# A nanobody against the ribonuclease P protein of Leptospirillum

The target is the ribonuclease P protein component from Leptospirillum.

Target sequence: MKAIPLSRSQIQSLIESPGIKFVCPSFVLLCRLSPEQRLSILVGKKLGKAVNRNRIRRRLRESFRQTDGFPSGEYALMGRSPSLTVPFETLLEQMGDACRTLNRMKA

Starting nanobody, numbered sequentially rather than by an antibody scheme: EVQLVESGGGLVQAGGSLRLSCVASGISSDLDFMAWYRQPPGNERDWVATILLDDLYYADSVKGRFTVSRDNAKNTLYLQMNSLEPEDTATYYCWDLLRNIWGQGTLVTVSS

All structures and outcomes here are computed rather than measured, with each effect judged by comparing one predicted interface with another.

## The CDR1 and CDR2 loops

The first step is Leu52→Trp in the binder's CDR2. The starting design cannot be placed reliably on the target, so the leucine has no assignable partners. The variant underperforms in silico and is set aside. Its placement is also uncertain, leaving no contacts to explain the result.

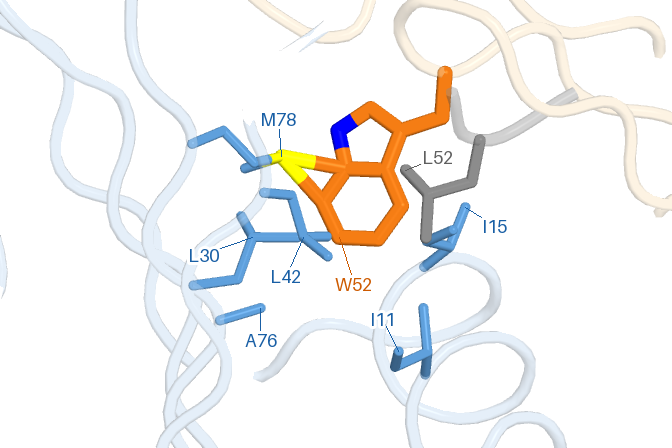
Leu52→Trp near target Ile11, Ile15, Leu42 and Met78, with the old side chain in gray, the new one in orange and target residues in blue. Throughout, dashed lines are the polar contacts of just the one model drawn; only those that persist from model to model count as bonds in the text.

Ser29→Asp changes a CDR1 residue whose partners are likewise undefined. The result is a large predicted gain, and this variant becomes the working design. The complex now has a well-defined arrangement, in which Asp29 forms a salt bridge with target Arg80. Pairing a carboxylate with this basic surface probably helps settle the nanobody in one orientation.

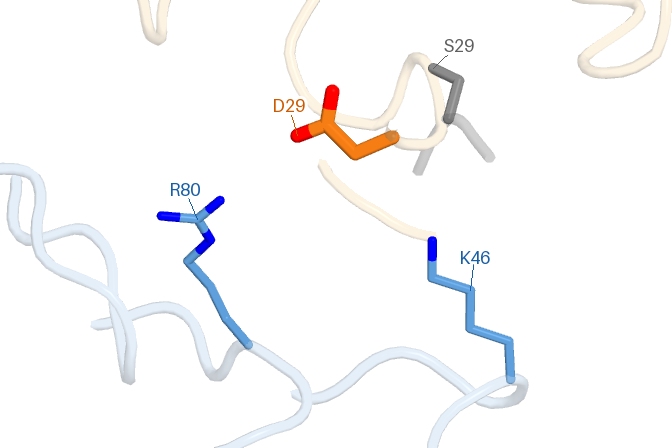
Ser29→Asp with target Lys46 and Arg80.

Tyr57→Glu replaces a CDR2 ring that rests against Arg8, Ile11 and Ile15 on a target helix. The calculation strongly disfavors it, and the nanobody no longer has a dependable placement. Glutamate could in principle pair with the arginine, but it is presumably a poor cover for the nonpolar isoleucines.

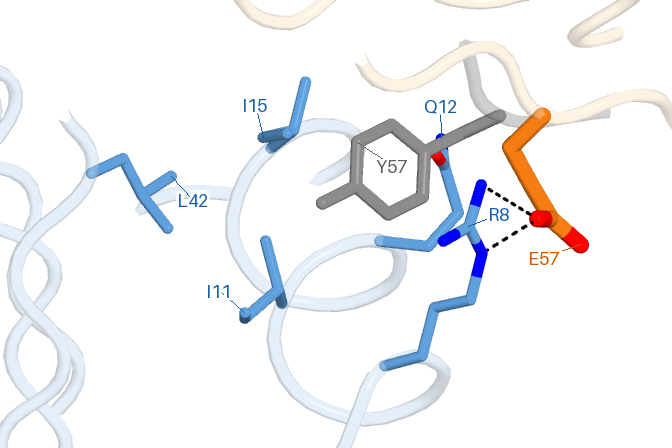
Tyr57→Glu beside target Arg8, Ile11, Gln12 and Ile15.

In CDR1, Phe33→Gln alters a side chain lying against target Val28 and Met78. A large predicted loss follows, and Phe33 stays. The arrangement of the complex again becomes uncertain, which suggests that this hydrophobic patch is an anchor that a polar amide cannot hold.

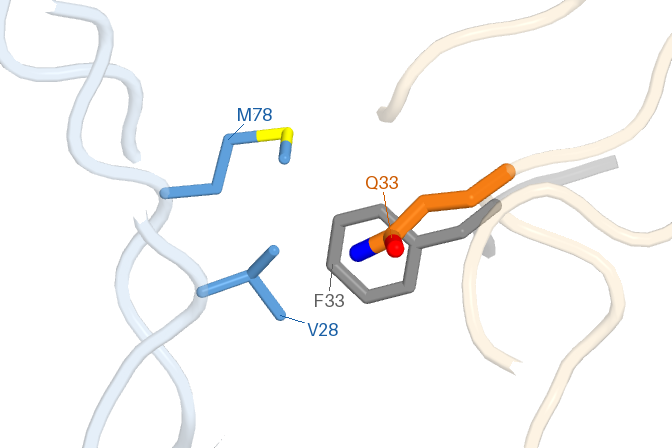
Phe33→Gln with target Val28 and Met78.

Tyr57→Leu puts an aliphatic group in place of the ring that covers target Arg8, Ile11 and Ile15. It underperforms the working design in silico. Leu57 meets target Gln12 instead, while binder Leu52 picks up target Leu42 and binder Leu98 picks up target Val28. These additions apparently fail to replace the ring's broad coverage, so hydrophobicity alone seems insufficient here.

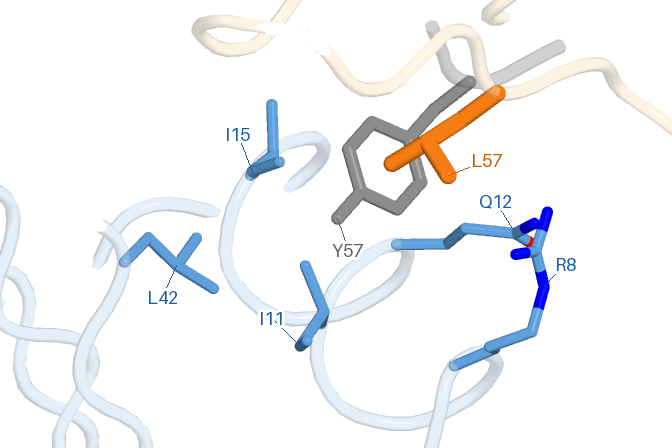
Tyr57→Leu beside target Arg8, Ile11, Gln12 and Ile15.

## CDR3 and the target strand bearing Lys21

Binder Leu97 lies against target Lys21 and also hydrogen bonds to it through its own backbone. The substitution Leu97→Tyr is disfavored by the calculation. The tyrosine reaches target Ile15, Leu30 and Met78 and hydrogen bonds to the Ile15 backbone. Binder Asp30 and Phe33 also gain contacts, with target Lys46 and Leu42 respectively.

However, binder Asp32 loses its salt bridge to Lys46, and binder Leu52 and Leu53 both leave Met78. The larger ring seems to win its contacts by shifting the other loops away from more useful ones.

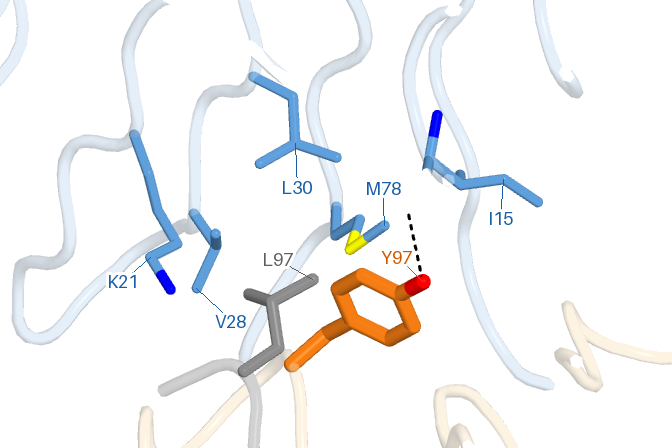
Leu97→Tyr among target Ile15, Lys21, Leu30 and Met78.

Leu98→Val shortens the neighboring binder residue, which touches target Val23. The prediction is essentially unchanged, and the working design keeps leucine. Valine only grazes target Val23, Val28 and Arg80, so the leucine's closer contact with Val23 probably contributes little.

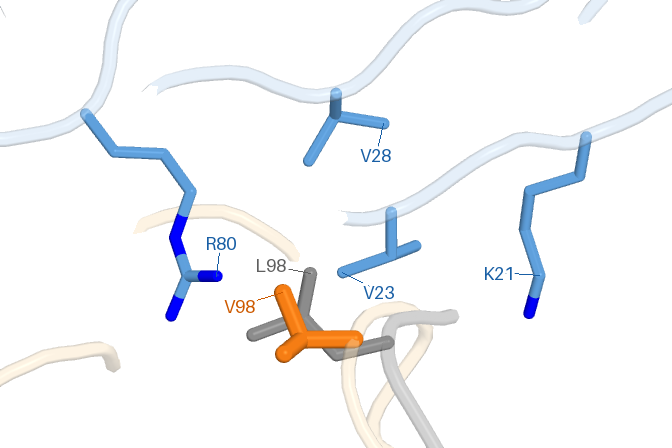
Leu98→Val near target Val23, Val28 and Arg80.

Asn100→Lys changes a CDR3 residue that just brushes target Lys21. This variant underperforms by a wide margin in silico. The new lysine is also in only marginal contact with Lys21, but the backbone hydrogen bond from binder Leu97 to that residue disappears. Repulsion between the lysines may disturb the loop's fit.

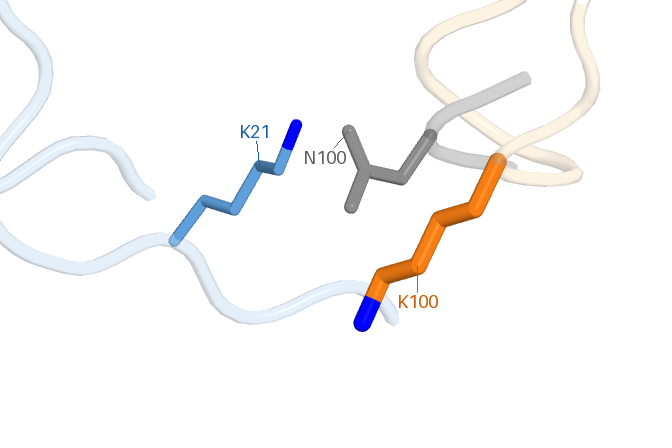
Asn100→Lys next to target Lys21.

## The target's sheet face and adjoining helix

Phe33→Met exchanges the CDR1 ring on target Val28 and Met78 for a flexible thioether. The calculation favors it, and Met33 joins Asp29 in the working design. Methionine touches the same residues, so the contacts alone do not explain the gain. Taken with the glutamine result, it suggests that the patch needs a nonpolar partner and that a pliable one fits more comfortably.

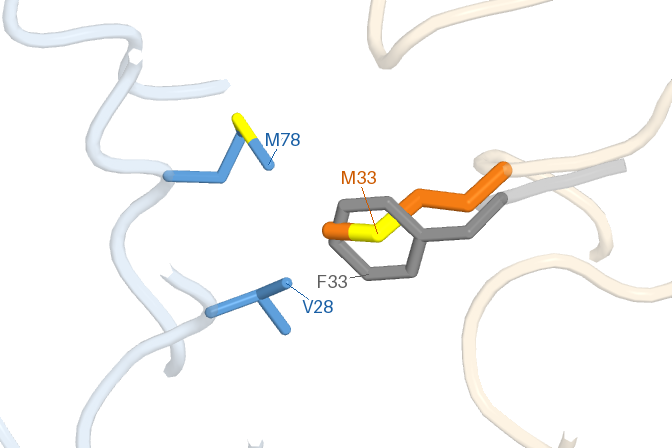
Phe33→Met with target Val28 and Met78.

Leu56→Glu introduces a charge at a CDR2 position whose backbone hydrogen bonds to target Arg8. The computed effect is neutral, and the substitution is not adopted. Glu56 keeps the same bond, as expected of a main-chain interaction, and adds no salt bridge.

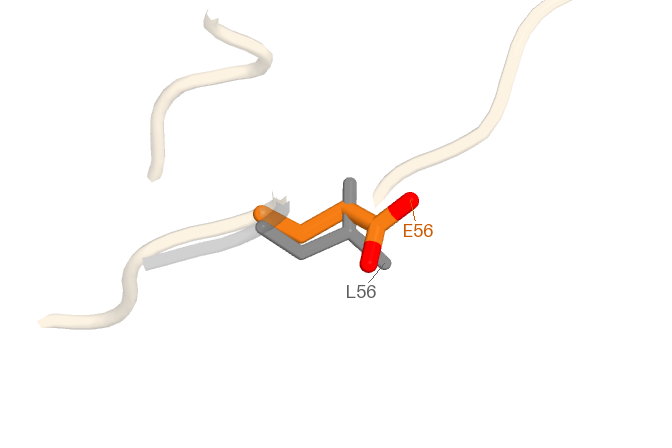
Leu56→Glu, with no target residue close enough to be drawn.

Tyr57→Lys replaces the binder ring that now spans target Arg8, Ile11, Gln12 and Ile15. The predicted loss is large, and no reliable binding arrangement remains. Lysine lacks a broad, flat face and would bring positive charge near Arg8. Since glutamate and leucine also fall short, loss of the ring is the likely common cause, with either charge adding to the cost.

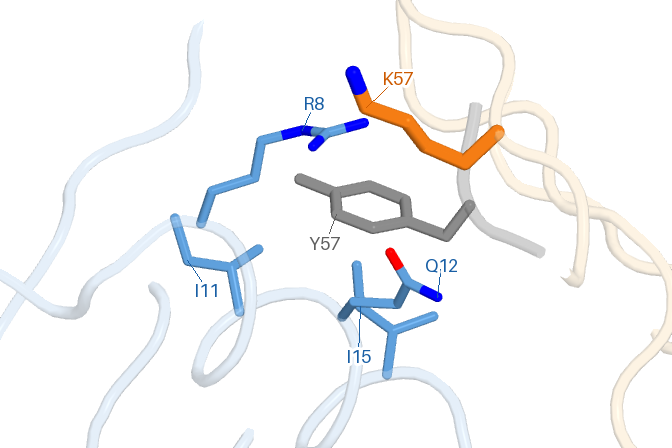
Tyr57→Lys beside target Arg8, Ile11, Gln12 and Ile15.

## CDR3 around target Arg80 and Lys21

In the current working design, binder Leu98 leans on target Arg80. Leu98→Ile outperforms that design in silico and is carried forward. Isoleucine keeps the same partner, so any explanation from shape is tentative. Its branch near the backbone may present the side chain better to the arginine. Valine shares that branch but is shorter, and it made no difference in an earlier working design.

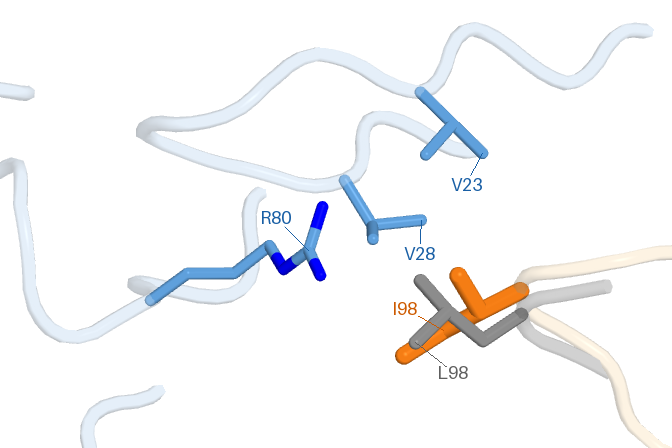
Leu98→Ile near target Val23, Val28 and Arg80.

Asn100→Ser places a small hydroxyl where the binder's amide skims target Lys21. The calculation has no clear preference, so Asn100 remains. Serine hydrogen bonds to Lys21, and binder Leu97 gains contact with target Leu30. An exposed hydrogen bond competes with water, which may be why the added contacts bring no evident benefit.

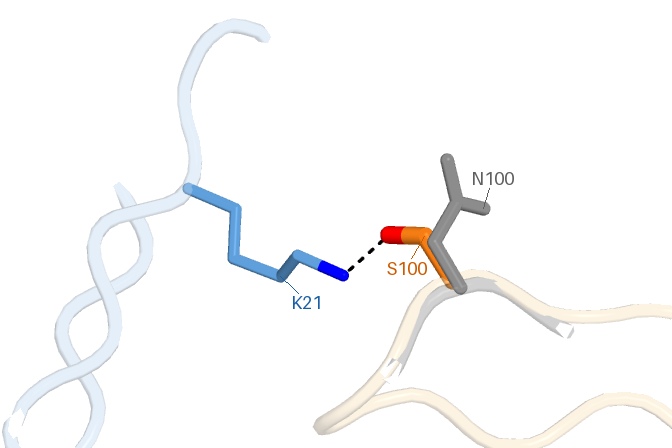
Asn100→Ser next to target Lys21.

At the base of CDR3, Trp95→Gln removes an indole that makes only glancing contact with target Lys21. The outcome is a predicted loss. Glutamine finds no lasting partner on the target, and binder Leu97 no longer nestles against Lys21. The tryptophan may therefore act mainly as a support for the loop.

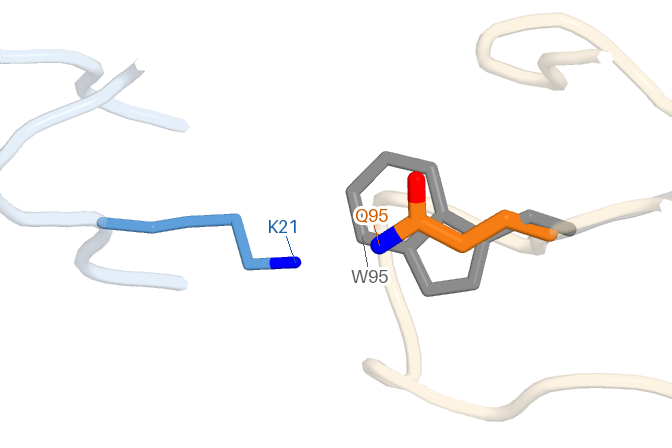
Trp95→Gln with target Lys21.

## The margins of the interface

Leu56→Ile returns to the CDR2 residue that meets target Arg8 through its backbone. The variant is level with the working design in silico and is not kept. The hydrogen bond persists, and binder framework residue Trp47 gains contact with target Ile15. As with glutamate, the identity of this side chain seems to matter little.

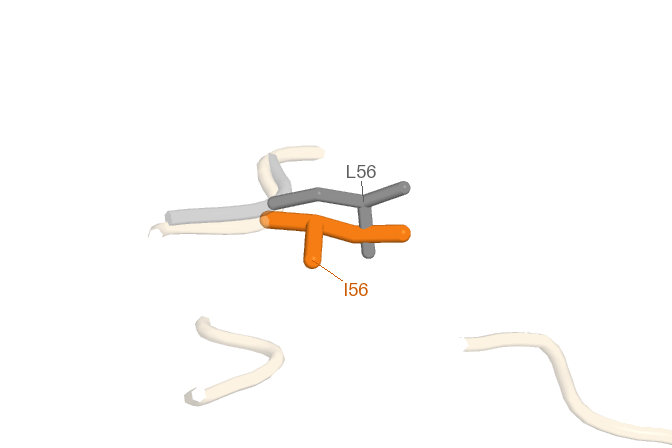
Leu56→Ile, with no target residue near enough to show.

Asp30→Trp replaces a CDR1 carboxylate that sits against target Lys46 and forms a salt bridge with it. The substitution is disfavored by the calculation. Despite its size, tryptophan makes no consistent target contact, so the binder probably gives up a charge pair for nothing in return.

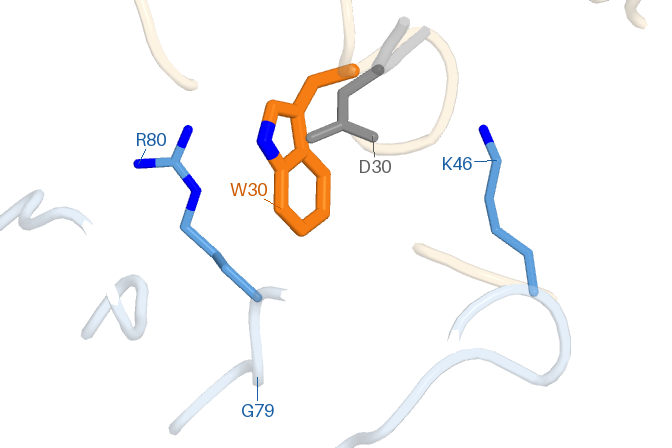
Asp30→Trp near target Lys46, Gly79 and Arg80.

Ser28→Thr adds a methyl group to a CDR1 residue with no regular partner on the target. Neither gain nor loss is predicted, and serine is retained. Threonine also stays out of contact, consistent with a position that has little part in recognition.

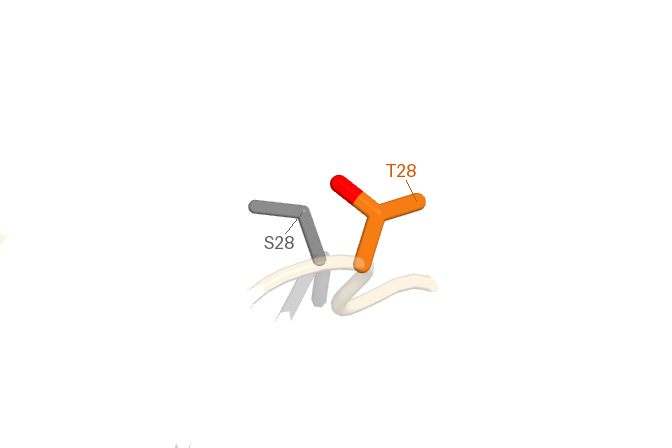
Ser28→Thr, with no target residue within drawing range.

Asn100→Arg lengthens the CDR3 side chain that lightly touches target Lys21. The calculation disfavors it heavily. Arginine presses against Lys21, bringing their positive charges close together. Because lysine is also costly here and serine is tolerated, charge repulsion is the likeliest reason, although length may contribute.

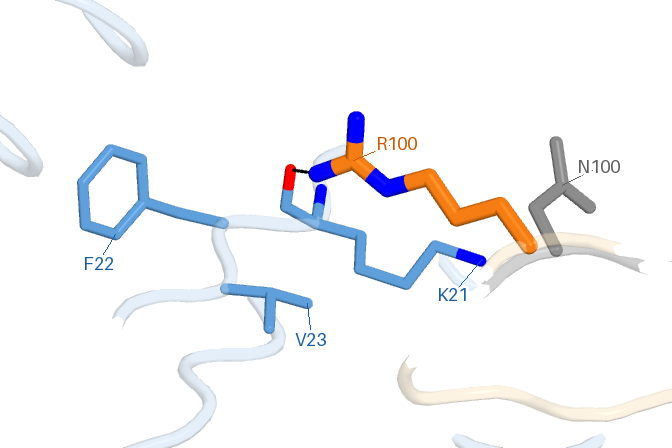
Asn100→Arg beside target Lys21, Phe22 and Val23.

## The interface as a whole

The best design overall carries Ser29→Asp + Phe33→Met + Leu98→Ile. It far outperforms the starting nanobody in silico, and its interface is predicted with confidence.

Final sequence: EVQLVESGGGLVQAGGSLRLSCVASGISDDLDMMAWYRQPPGNERDWVATILLDDLYYADSVKGRFTVSRDNAKNTLYLQMNSLEPEDTATYYCWDLIRNIWGQGTLVTVSS

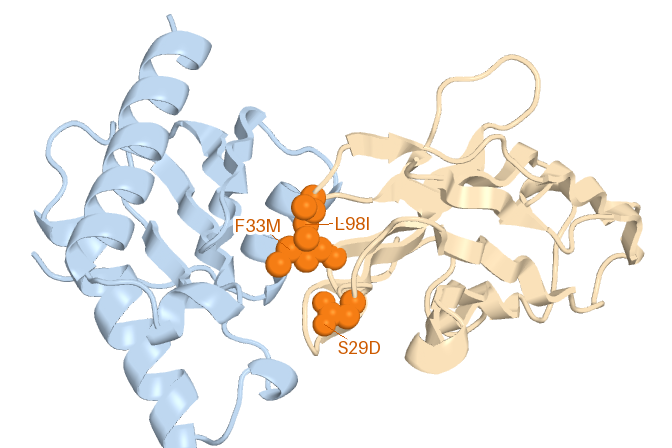
The whole final complex, with the target in pale blue, the binder in pale orange and the side chains that differ from the start as orange spheres.

The predictions favor a binder with a nonpolar center. Tyr57 supplies an aromatic face for the target helix from Arg8 to Ile15, which binder Trp47 and Thr50 also touch. Met33 covers target Val28 and Met78, joined on Met78 by binder Leu52 and Leu53. In CDR3, Leu97 holds target Lys21, apparently supported by Trp95, and isoleucine is the preferred residue of those tried at position 98, against target Arg80.

Beside that center, the predictions favor acidic side chains. Binder Asp30 and Asp32 form salt bridges with target Lys46, and binder Asp54 hydrogen bonds to the backbone of target Lys45. Aspartate at binder position 29 brings the largest predicted gain, although its initial salt bridge to Arg80 is not among the final contacts.

The calculations argue against replacing the ring at binder position 57, putting a polar amide at 33 or 95, introducing bulky aromatics at 30 or 97, and placing positive charge at 100. Tryptophan at 52 is also disfavored, though only tested in the starting design. Positions 28 and 56 tolerate the substitutions tried, with no predicted benefit.